# Fitting a minibinder to a charged helical surface

A protein surface that mixes charged and nonpolar side chains poses a double problem: a binder must cover the hydrocarbon while leaving the charges with water or suitable partners. The target here, a retrotransposon gag domain-containing protein from Phaseolus angularis, offered such a helical site, with Val38, Ile41 and Leu52 set among Lys37, Arg42, Arg48 and Glu51. All structures and binding effects described here were computed, not measured.

Target sequence: MLLHQCISPTIFQKVSKATTAKEVWDILQDGYGNSDKVKKIRLQSLQRQYELLCMREQETVVEYIGRIQVVVNVMRACDKIVKYKKIVEKILQTLTPQYDHIVVAIEECKDLEVMKVEELQNSLEAHE

Starting 64-residue minibinder: NRKEELRQMKRDAMEEYREDVQELDEMIRESSSPNYRKMLRELKEEVIQSSFLRLRVIQKLINQ

Co-folded model of the target and the binder:
């Protein structure tokens, strides 16, 4: 993984203006300042947010899955393992009642251990 | 009973919140970097908001 993939544009701009080695070191520590304590606290907050995710009444399937993916991506950036099975289960458990019949059909007819989020999204959109 | 279990969950969530905020406040005081302090304050706000939402849900369940 290349280092610049972890540097935000704001941090890169600040490093380019620094004049001393200490200034560069301090800027990089700020931009990479995710200590184990910070990661733990951030993961706890992300877990709370994830637990509270539910599909809204006016929300589309693609919008809802997008919100889930944003939280999951940040949790993965904090070194949390989030298995695809757990994401599929979360989606199925938190849709609006409009989808109840397709959820039952998916749970009875599909192997959820190997189901991908994209496959689930396509099935749900067909019933939107 | 179920309501007492929910009240215990609320107390535990409030304690986790207090501990997280206290730890973040200590890190903010100890940091000499303005950008790191800004990141910590943003995380603190995120922690406050997510904790408040969880507590609101628990309280609604208690009130049922």
């Amino acid at each position: 993984m290349l280092l610049h993939q972890c540097i935000s544009p704001t941090i890169f701009q600040k490093v380019s203006k620094a004049t001393t080695a200490k200034e560069v070191w301090d800027i990089l520590q700020d931009g990479y300042g995710n200590s184990d304590k910070v990661k733990k606290i951030r993961l706890q907050s992300l877990q709370r947010q994830y637990e509270l995710l539910c599909m809204r009444e006016q929300e589309t399937v693609v919008e809802y899955i997008g919100r889930i993916q944003v939280v999951v991506n940040v949790m993965r950036a904090c070194d949390k393992i989030v298995k695809y099975k757990k994401i599929v289960e979360k989606i199925l458990q938190t849709l609006t009642p409009q989808y109840d019949h397709i959820v039952v059909a998916i749970e009875e007819c599909k192997d959820l251990e190997v189901m991908k989020v994209e496959e689930l999204q396509n099935s749900l959109e067909a019933h939107e | 009973n179920r309501k007492e279990e929910l009240r215990q969950m609320k107390r535990d969530a409030m304690e986790e919140y207090r501990e997280d905020v206290q730890e973040l406040d200590e890190m903010i005081r100890e940091s000499s970097s303005p950008n790191y302090r800004k990141m910590l304050r943003e995380l603190k706000e995120e922690v406050i908001q997510s904790s408040f939402l969880r507590l609101r849900v628990i309280q609604k369940l208690i009130n049922q």

The binder approached the site with two helices joined by a loop. Every mutation was made in the binder, and each mutant was built from and compared with the running best, initially the starting design.

## Ser33 to His, Asn35 to Glu, Leu53 to Phe and Arg54 to Glu

With these four mutations, predicted affinity worsened greatly. Loop residue Ser33 had hydrogen-bonded to target Asp30, and Arg54 in the second helix had paired with target Glu51. The mutant could not be placed reliably, and no single mutation could be blamed.

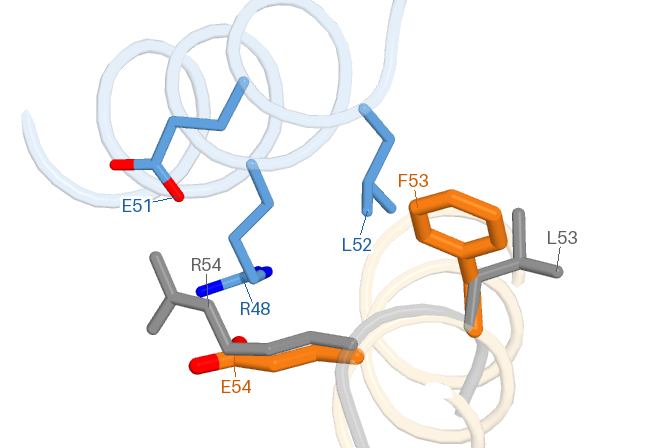
Arg54 to Glu and Leu53 to Phe laid onto the earlier pose near target Arg48, Glu51 and Leu52, with old side chains gray, new ones orange and target residues blue. Each close-up shows one of several predicted models, with close polar atoms joined by dashes; the discussion ignores those that don't recur across predictions.

## Glu15 to Gln

Glu15 to Gln gave essentially no change in computed affinity. Neither side chain at this first-helix position kept contact with the target, and the starting design stayed.

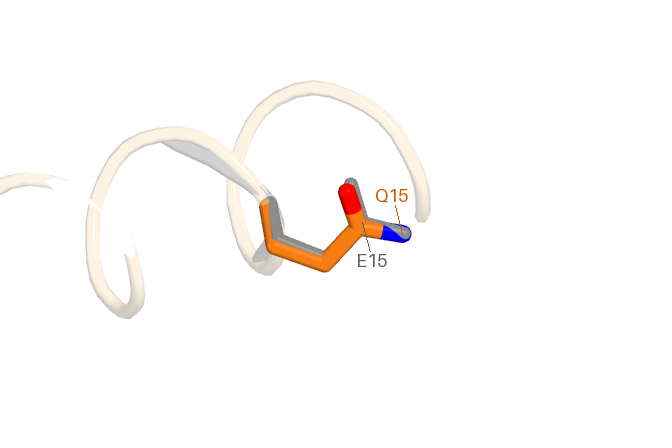
Glu15 to Gln, with no target residue near enough to draw.

## Arg54 to Asp

Arg54 to Asp was expected to make binding much weaker. Arginine had lain against target Arg48, despite their like charges, and formed a salt bridge with target Glu51. Aspartate left no dependable pose, perhaps because it brought a negative charge toward Glu51 and suits helices poorly.

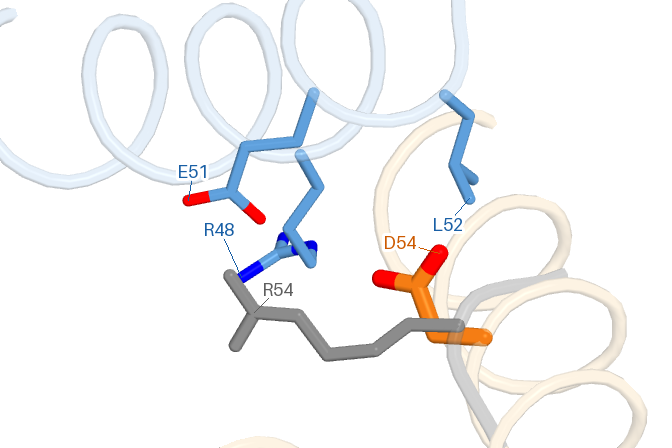
Arg54 to Asp laid onto the earlier pose beside target Arg48, Glu51 and Leu52.

## Glu23 to Lys

The Glu23 to Lys mutant underperformed the running best in prediction. From the first helix, glutamate had rested on target Ile41 and formed a salt bridge with target Lys37. The mutant adopted a different pose in which lysine only grazed target Arg42, consistent with attraction turning into repulsion.

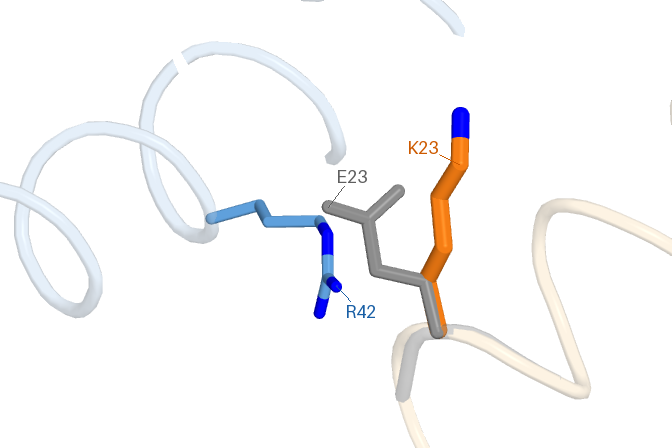
Glu23 to Lys near target Arg42, with the old binder laid onto the new pose.

## Glu46 to His

Modeling suggested that Glu46 to His greatly loosened binding, and no convincing complex emerged. This second-helix glutamate had only brushed target Arg42, Ser45 and Gln49. Its charge may have mattered more than those light contacts implied, or the ring may have fitted badly.

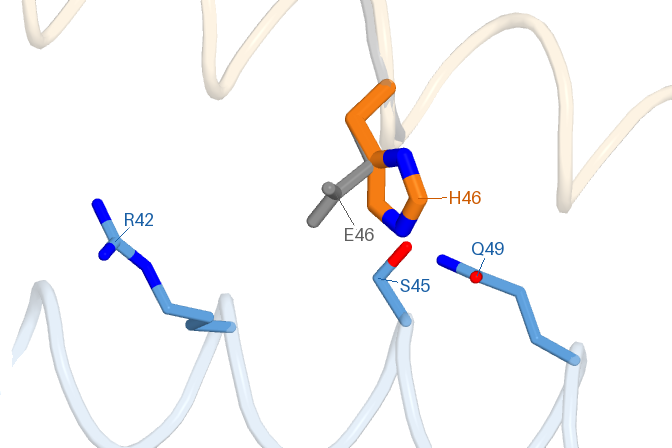
Glu46 to His laid onto the earlier pose near target Arg42, Ser45 and Gln49.

## Leu24 to Ile

For Leu24 to Ile, the calculation suggested poorer binding. Both isomers packed against target Ile41, but neighboring Glu23 lost its salt bridge with target Lys37. Branching closer to the backbone may have disturbed the seating of the first helix.

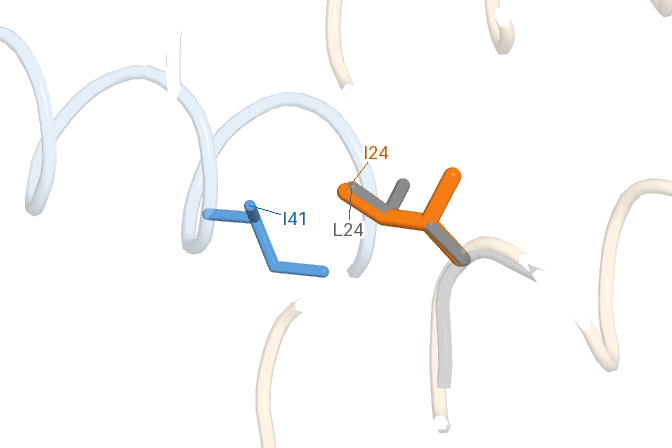
Leu24 to Ile beside target Ile41, with the old binder laid onto the new pose.

## Leu43 to Trp

With Leu43 to Trp, predicted affinity fell sharply. Leucine had reached from the second helix to target Ile41 and Arg42. The mutant had no reliable placement, suggesting that the large indole ring did not fit that space.

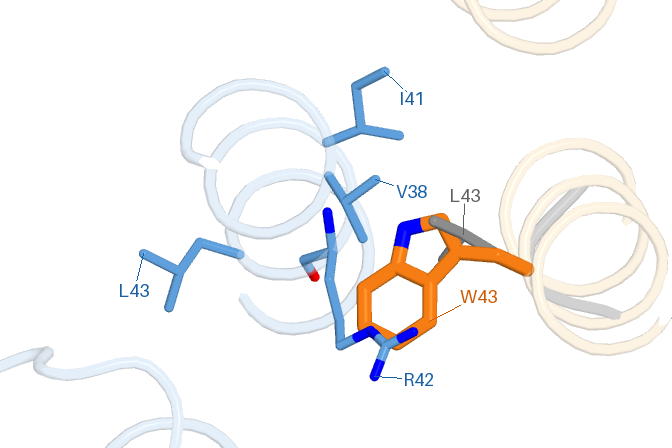
Leu43 to Trp laid onto the earlier pose among target Val38, Ile41, Arg42 and Leu43.

## Leu53 to Ala

Leu53 to Ala brought a gain in computed affinity and became the running best. Both residues made only marginal contact with target Leu52, so the contacts did not explain the gain. Later mutants carried Ala53.

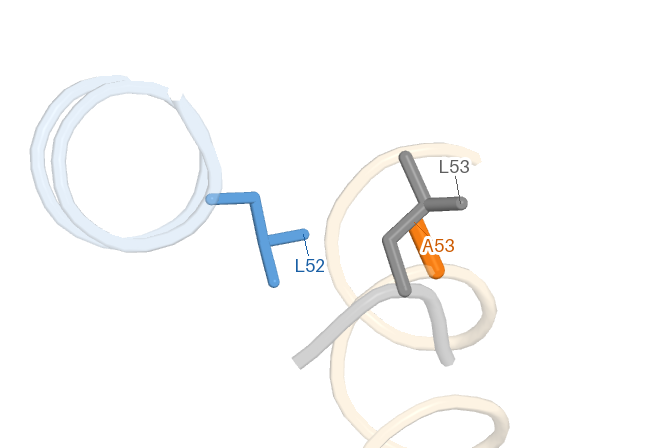
Leu53 to Ala beside target Leu52.

## Glu16 to Ala, Leu24 to Tyr, Ser33 to Arg and Glu46 to Gln

These mutations together were expected to weaken binding greatly, and the pose became uncertain. They removed the Glu16 salt bridge with target Arg48, enlarged a side chain facing target Ile41, replaced the partner of target Asp30 and neutralized position 46. Their effects could not be separated.

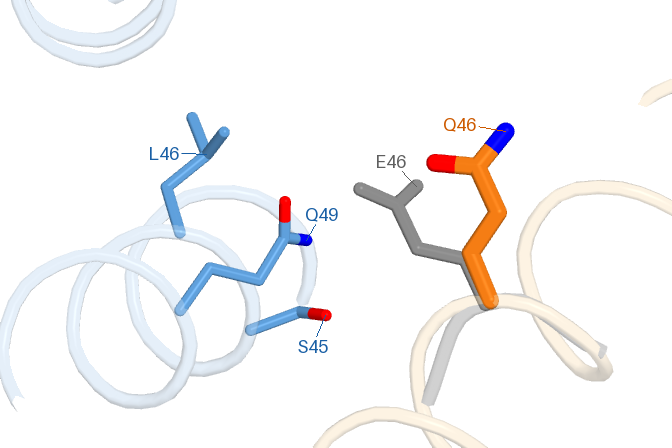
Glu46 to Gln laid onto the earlier pose near target Ser45, Leu46 and Gln49.

## Ser33 to Asp

The Ser33 to Asp mutant was predicted to perform like the running best and was not kept. The loop lost its hydrogen bond to target Asp30, and aspartate merely skimmed target Tyr32. That bond appeared dispensable.

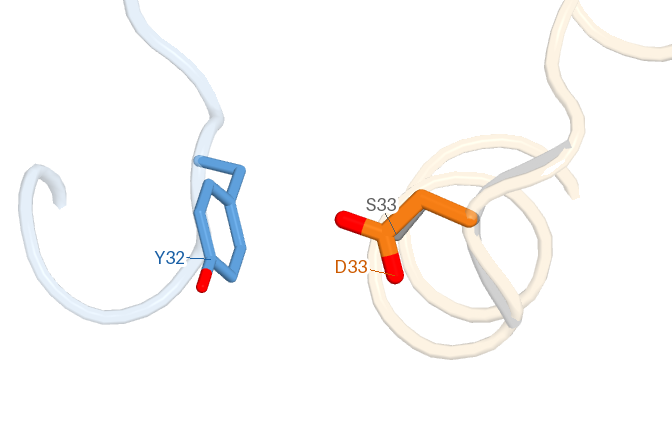
Ser33 to Asp near target Tyr32, with the old binder laid onto the new pose.

## Glu30 to Ile, Ser33 to Gly, Glu46 to Trp and Arg54 to Asn

Modeling indicated much looser binding for this combination, with no credible pose. Glu30 had made no lasting target contact, but the other mutations removed the loop's hydroxyl, put a bulky ring near target Ser45 and took away the ion pair with target Glu51. Any of the four could have contributed.

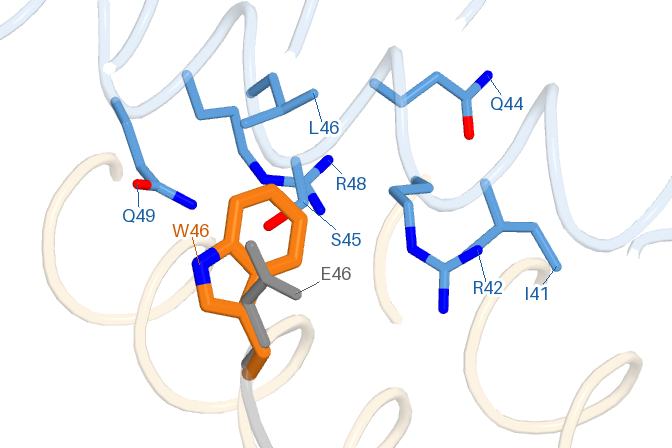
Glu46 to Trp laid onto the earlier pose among target Ile41, Arg42, Gln44, Ser45, Leu46, Arg48 and Gln49.

## Arg54 to Thr

For Arg54 to Thr, the calculation suggested unchanged binding, and the running best stood. Threonine only brushed target Arg48 and Leu52. The salt bridge to target Glu51 disappeared, as did one between binder Asp20 and target Arg48. Relief of the repulsion between the two arginines may have offset these losses.

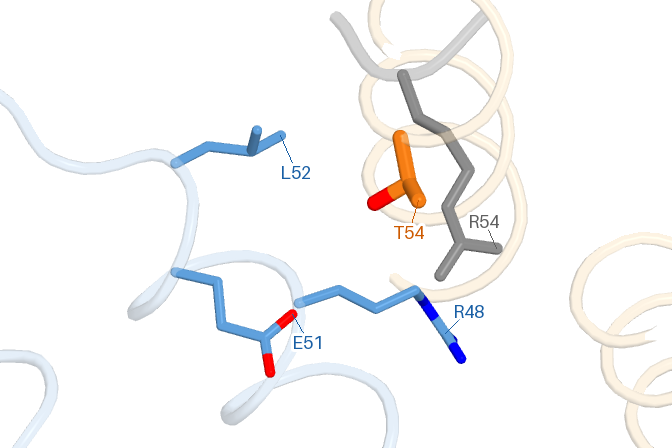
Arg54 to Thr near target Arg48, Glu51 and Leu52.

## Ser33 to Asp, Asn35 to Arg, Gln49 to Arg and Arg54 to Tyr

With these four mutations, predicted affinity improved, and all were carried into the new running best. Asp33, Arg35 and Arg49 made no persistent target contacts. Tyr54 packed against target Arg48, Glu51 and Leu52 and hydrogen-bonded to Glu51.

Elsewhere, binder Glu16 and Glu46 gained hydrogen bonds to target Gln44 and Ser45, respectively, while target Arg48 lost its salt bridge with Asp20 and its packing with Ser50. A neutral ring offering both surface and a hydroxyl was a plausible source of the gain, but tyrosine was never tested alone.

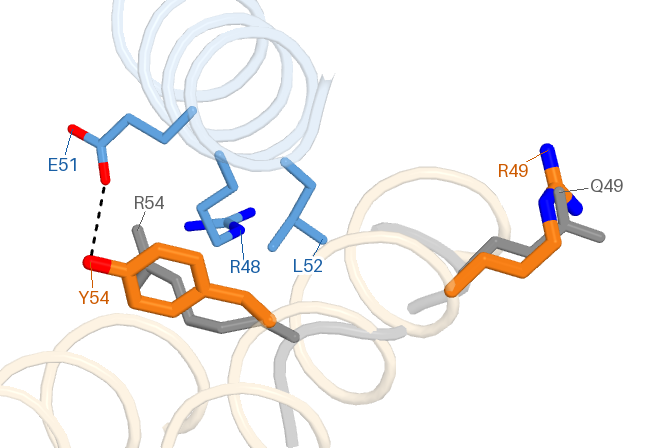
Arg54 to Tyr and Gln49 to Arg, shown with target Arg48, Glu51 and Leu52.

## Leu43 to Phe

Leu43 to Phe caused a large loss in computed affinity. The ring still met target Ile41 and Arg42 and also reached target Val38, but the pose shifted. Binder Met39 lost its packing on Val38, and the new hydrogen bonds from Glu16 and Glu46 vanished. Extra bulk apparently gained a local contact at the expense of the wider fit.

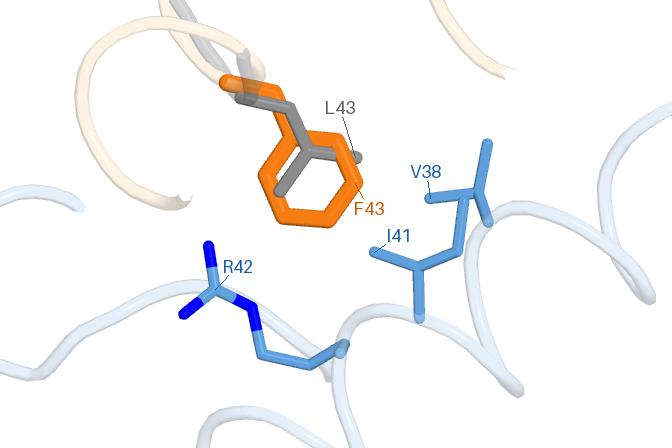
Leu43 to Phe near target Val38, Ile41 and Arg42, with the old binder laid onto the new pose.

## Glu42 to Asp

Glu42 to Asp was expected to make binding neither stronger nor weaker. This second-helix position kept its charge and engaged the target in neither form. Glutamate was retained.

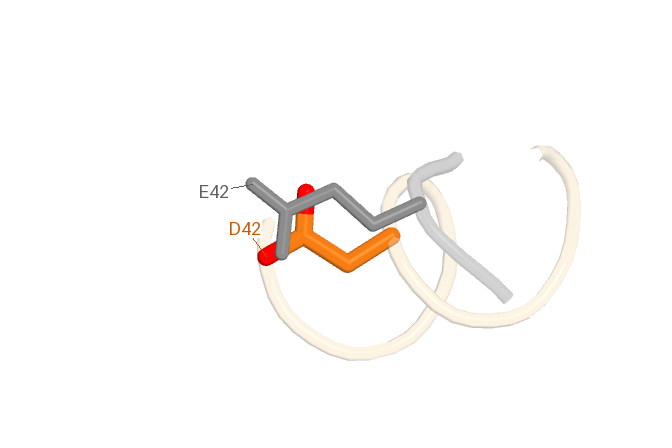
Glu42 to Asp, with no target residue within drawing range.

## Glu16 to Gln, Glu23 to Lys, Ser32 to Lys and Leu43 to Glu

In prediction, this mutant fell far short of the running best and had no trustworthy pose. Ser32 had no steady target partner, but the set removed the acids paired with target Arg48 and Lys37 and placed a charge against target Ile41. Glu23 to Lys had been unfavorable alone, though its share here was unknown.

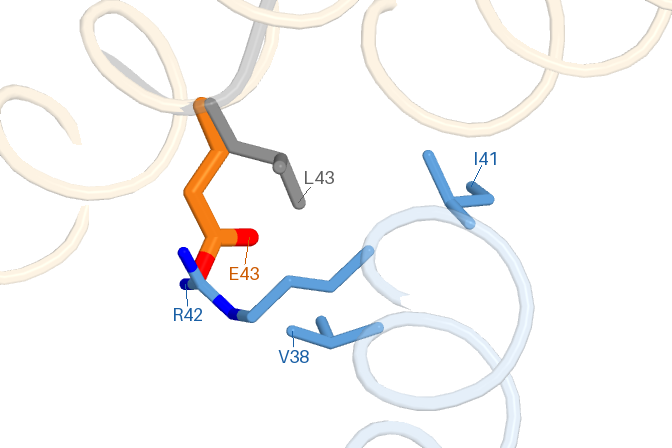
Leu43 to Glu laid onto the earlier pose near target Val38, Ile41 and Arg42.

## Leu43 to Lys

Modeling suggested that Leu43 to Lys loosened binding severely, leaving the complex poorly defined. Lysine would put a positive charge where leucine had covered target Ile41, next to target Arg42. Together with the aromatic mutants, this implied that the position needed both nonpolar character and modest size.

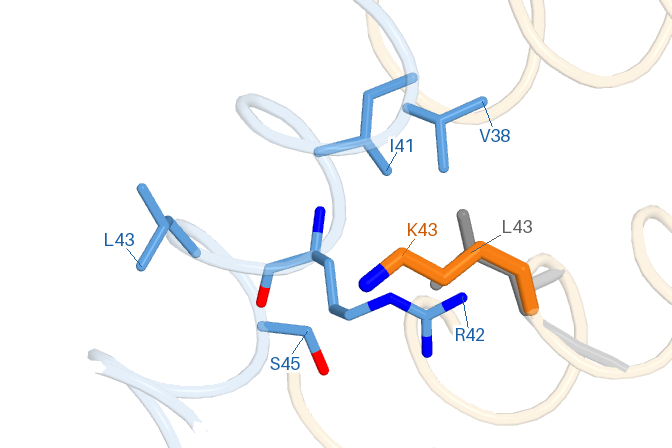
Leu43 to Lys laid onto the earlier pose among target Val38, Ile41, Arg42, Leu43 and Ser45.

## Asp25 to Asn

For Asp25 to Asn, the calculation suggested similar binding. Neither the acid nor the amide at this first-helix position held a target contact, and aspartate stayed.

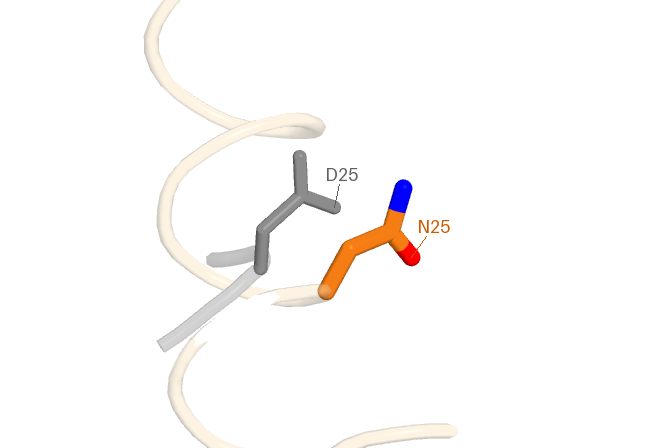
Asp25 to Asn, with no target residue close enough to appear.

## Val57 to Ala

With Val57 to Ala, predicted affinity was maintained. Valine had packed on target Leu52, which alanine scarcely reached, so this outlying contact seemed to contribute little. The mutation was not adopted.

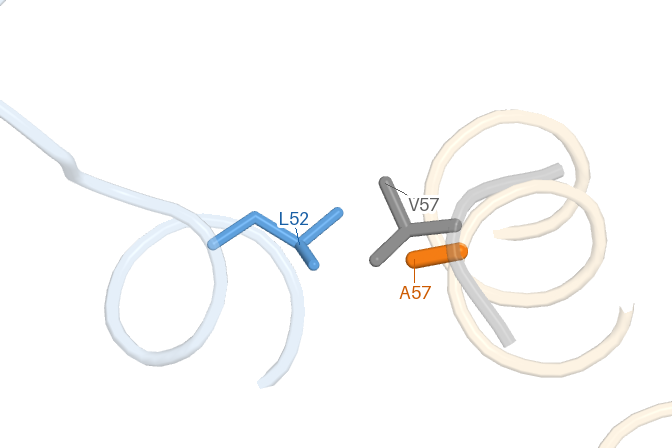
Val57 to Ala beside target Leu52.

## What the predictions favored

The best design combined Ser33 to Asp, Asn35 to Arg, Gln49 to Arg, Leu53 to Ala and Arg54 to Tyr. It had a confidently modeled interface and was predicted to bind far better than the start.

Final sequence: NRKEELRQMKRDAMEEYREDVQELDEMIRESSDPRYRKMLRELKEEVIRSSFAYLRVIQKLINQ

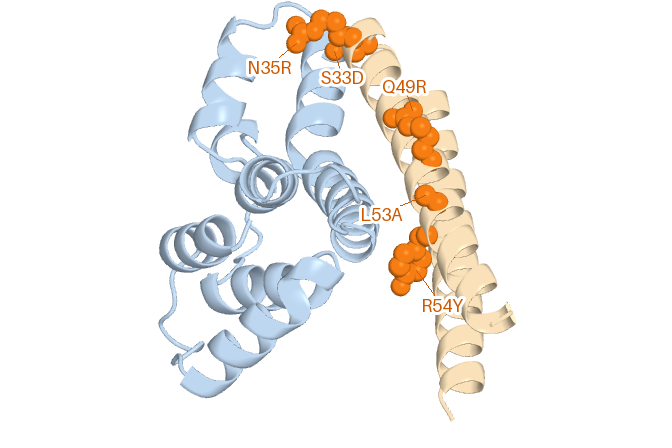
The final complex, with the target pale blue, the binder pale orange and side chains that differ from the start as orange spheres.

The predictions favored a closely fitted nonpolar center, with binder Leu24 and Leu43 on target Ile41 and Met39 on target Val38. Around it lay binder acids facing target bases: Glu16 with Arg48, Glu23 with Lys37 and Glu46 with Arg42. Binder Ser50 and Ser51 added hydrogen bonds to target Arg48, although they, like Met39, were never varied.

Near target Glu51 and Leu52, the favored design had a small residue at binder position 53 and tyrosine at 54, the latter supported only in combination. The loop's hydrogen bond and the Val57 contact appeared optional. The changes to avoid were aromatic bulk or lysine at 43, isoleucine at 24, charge reversal at 23, histidine at 46 and aspartate at 54.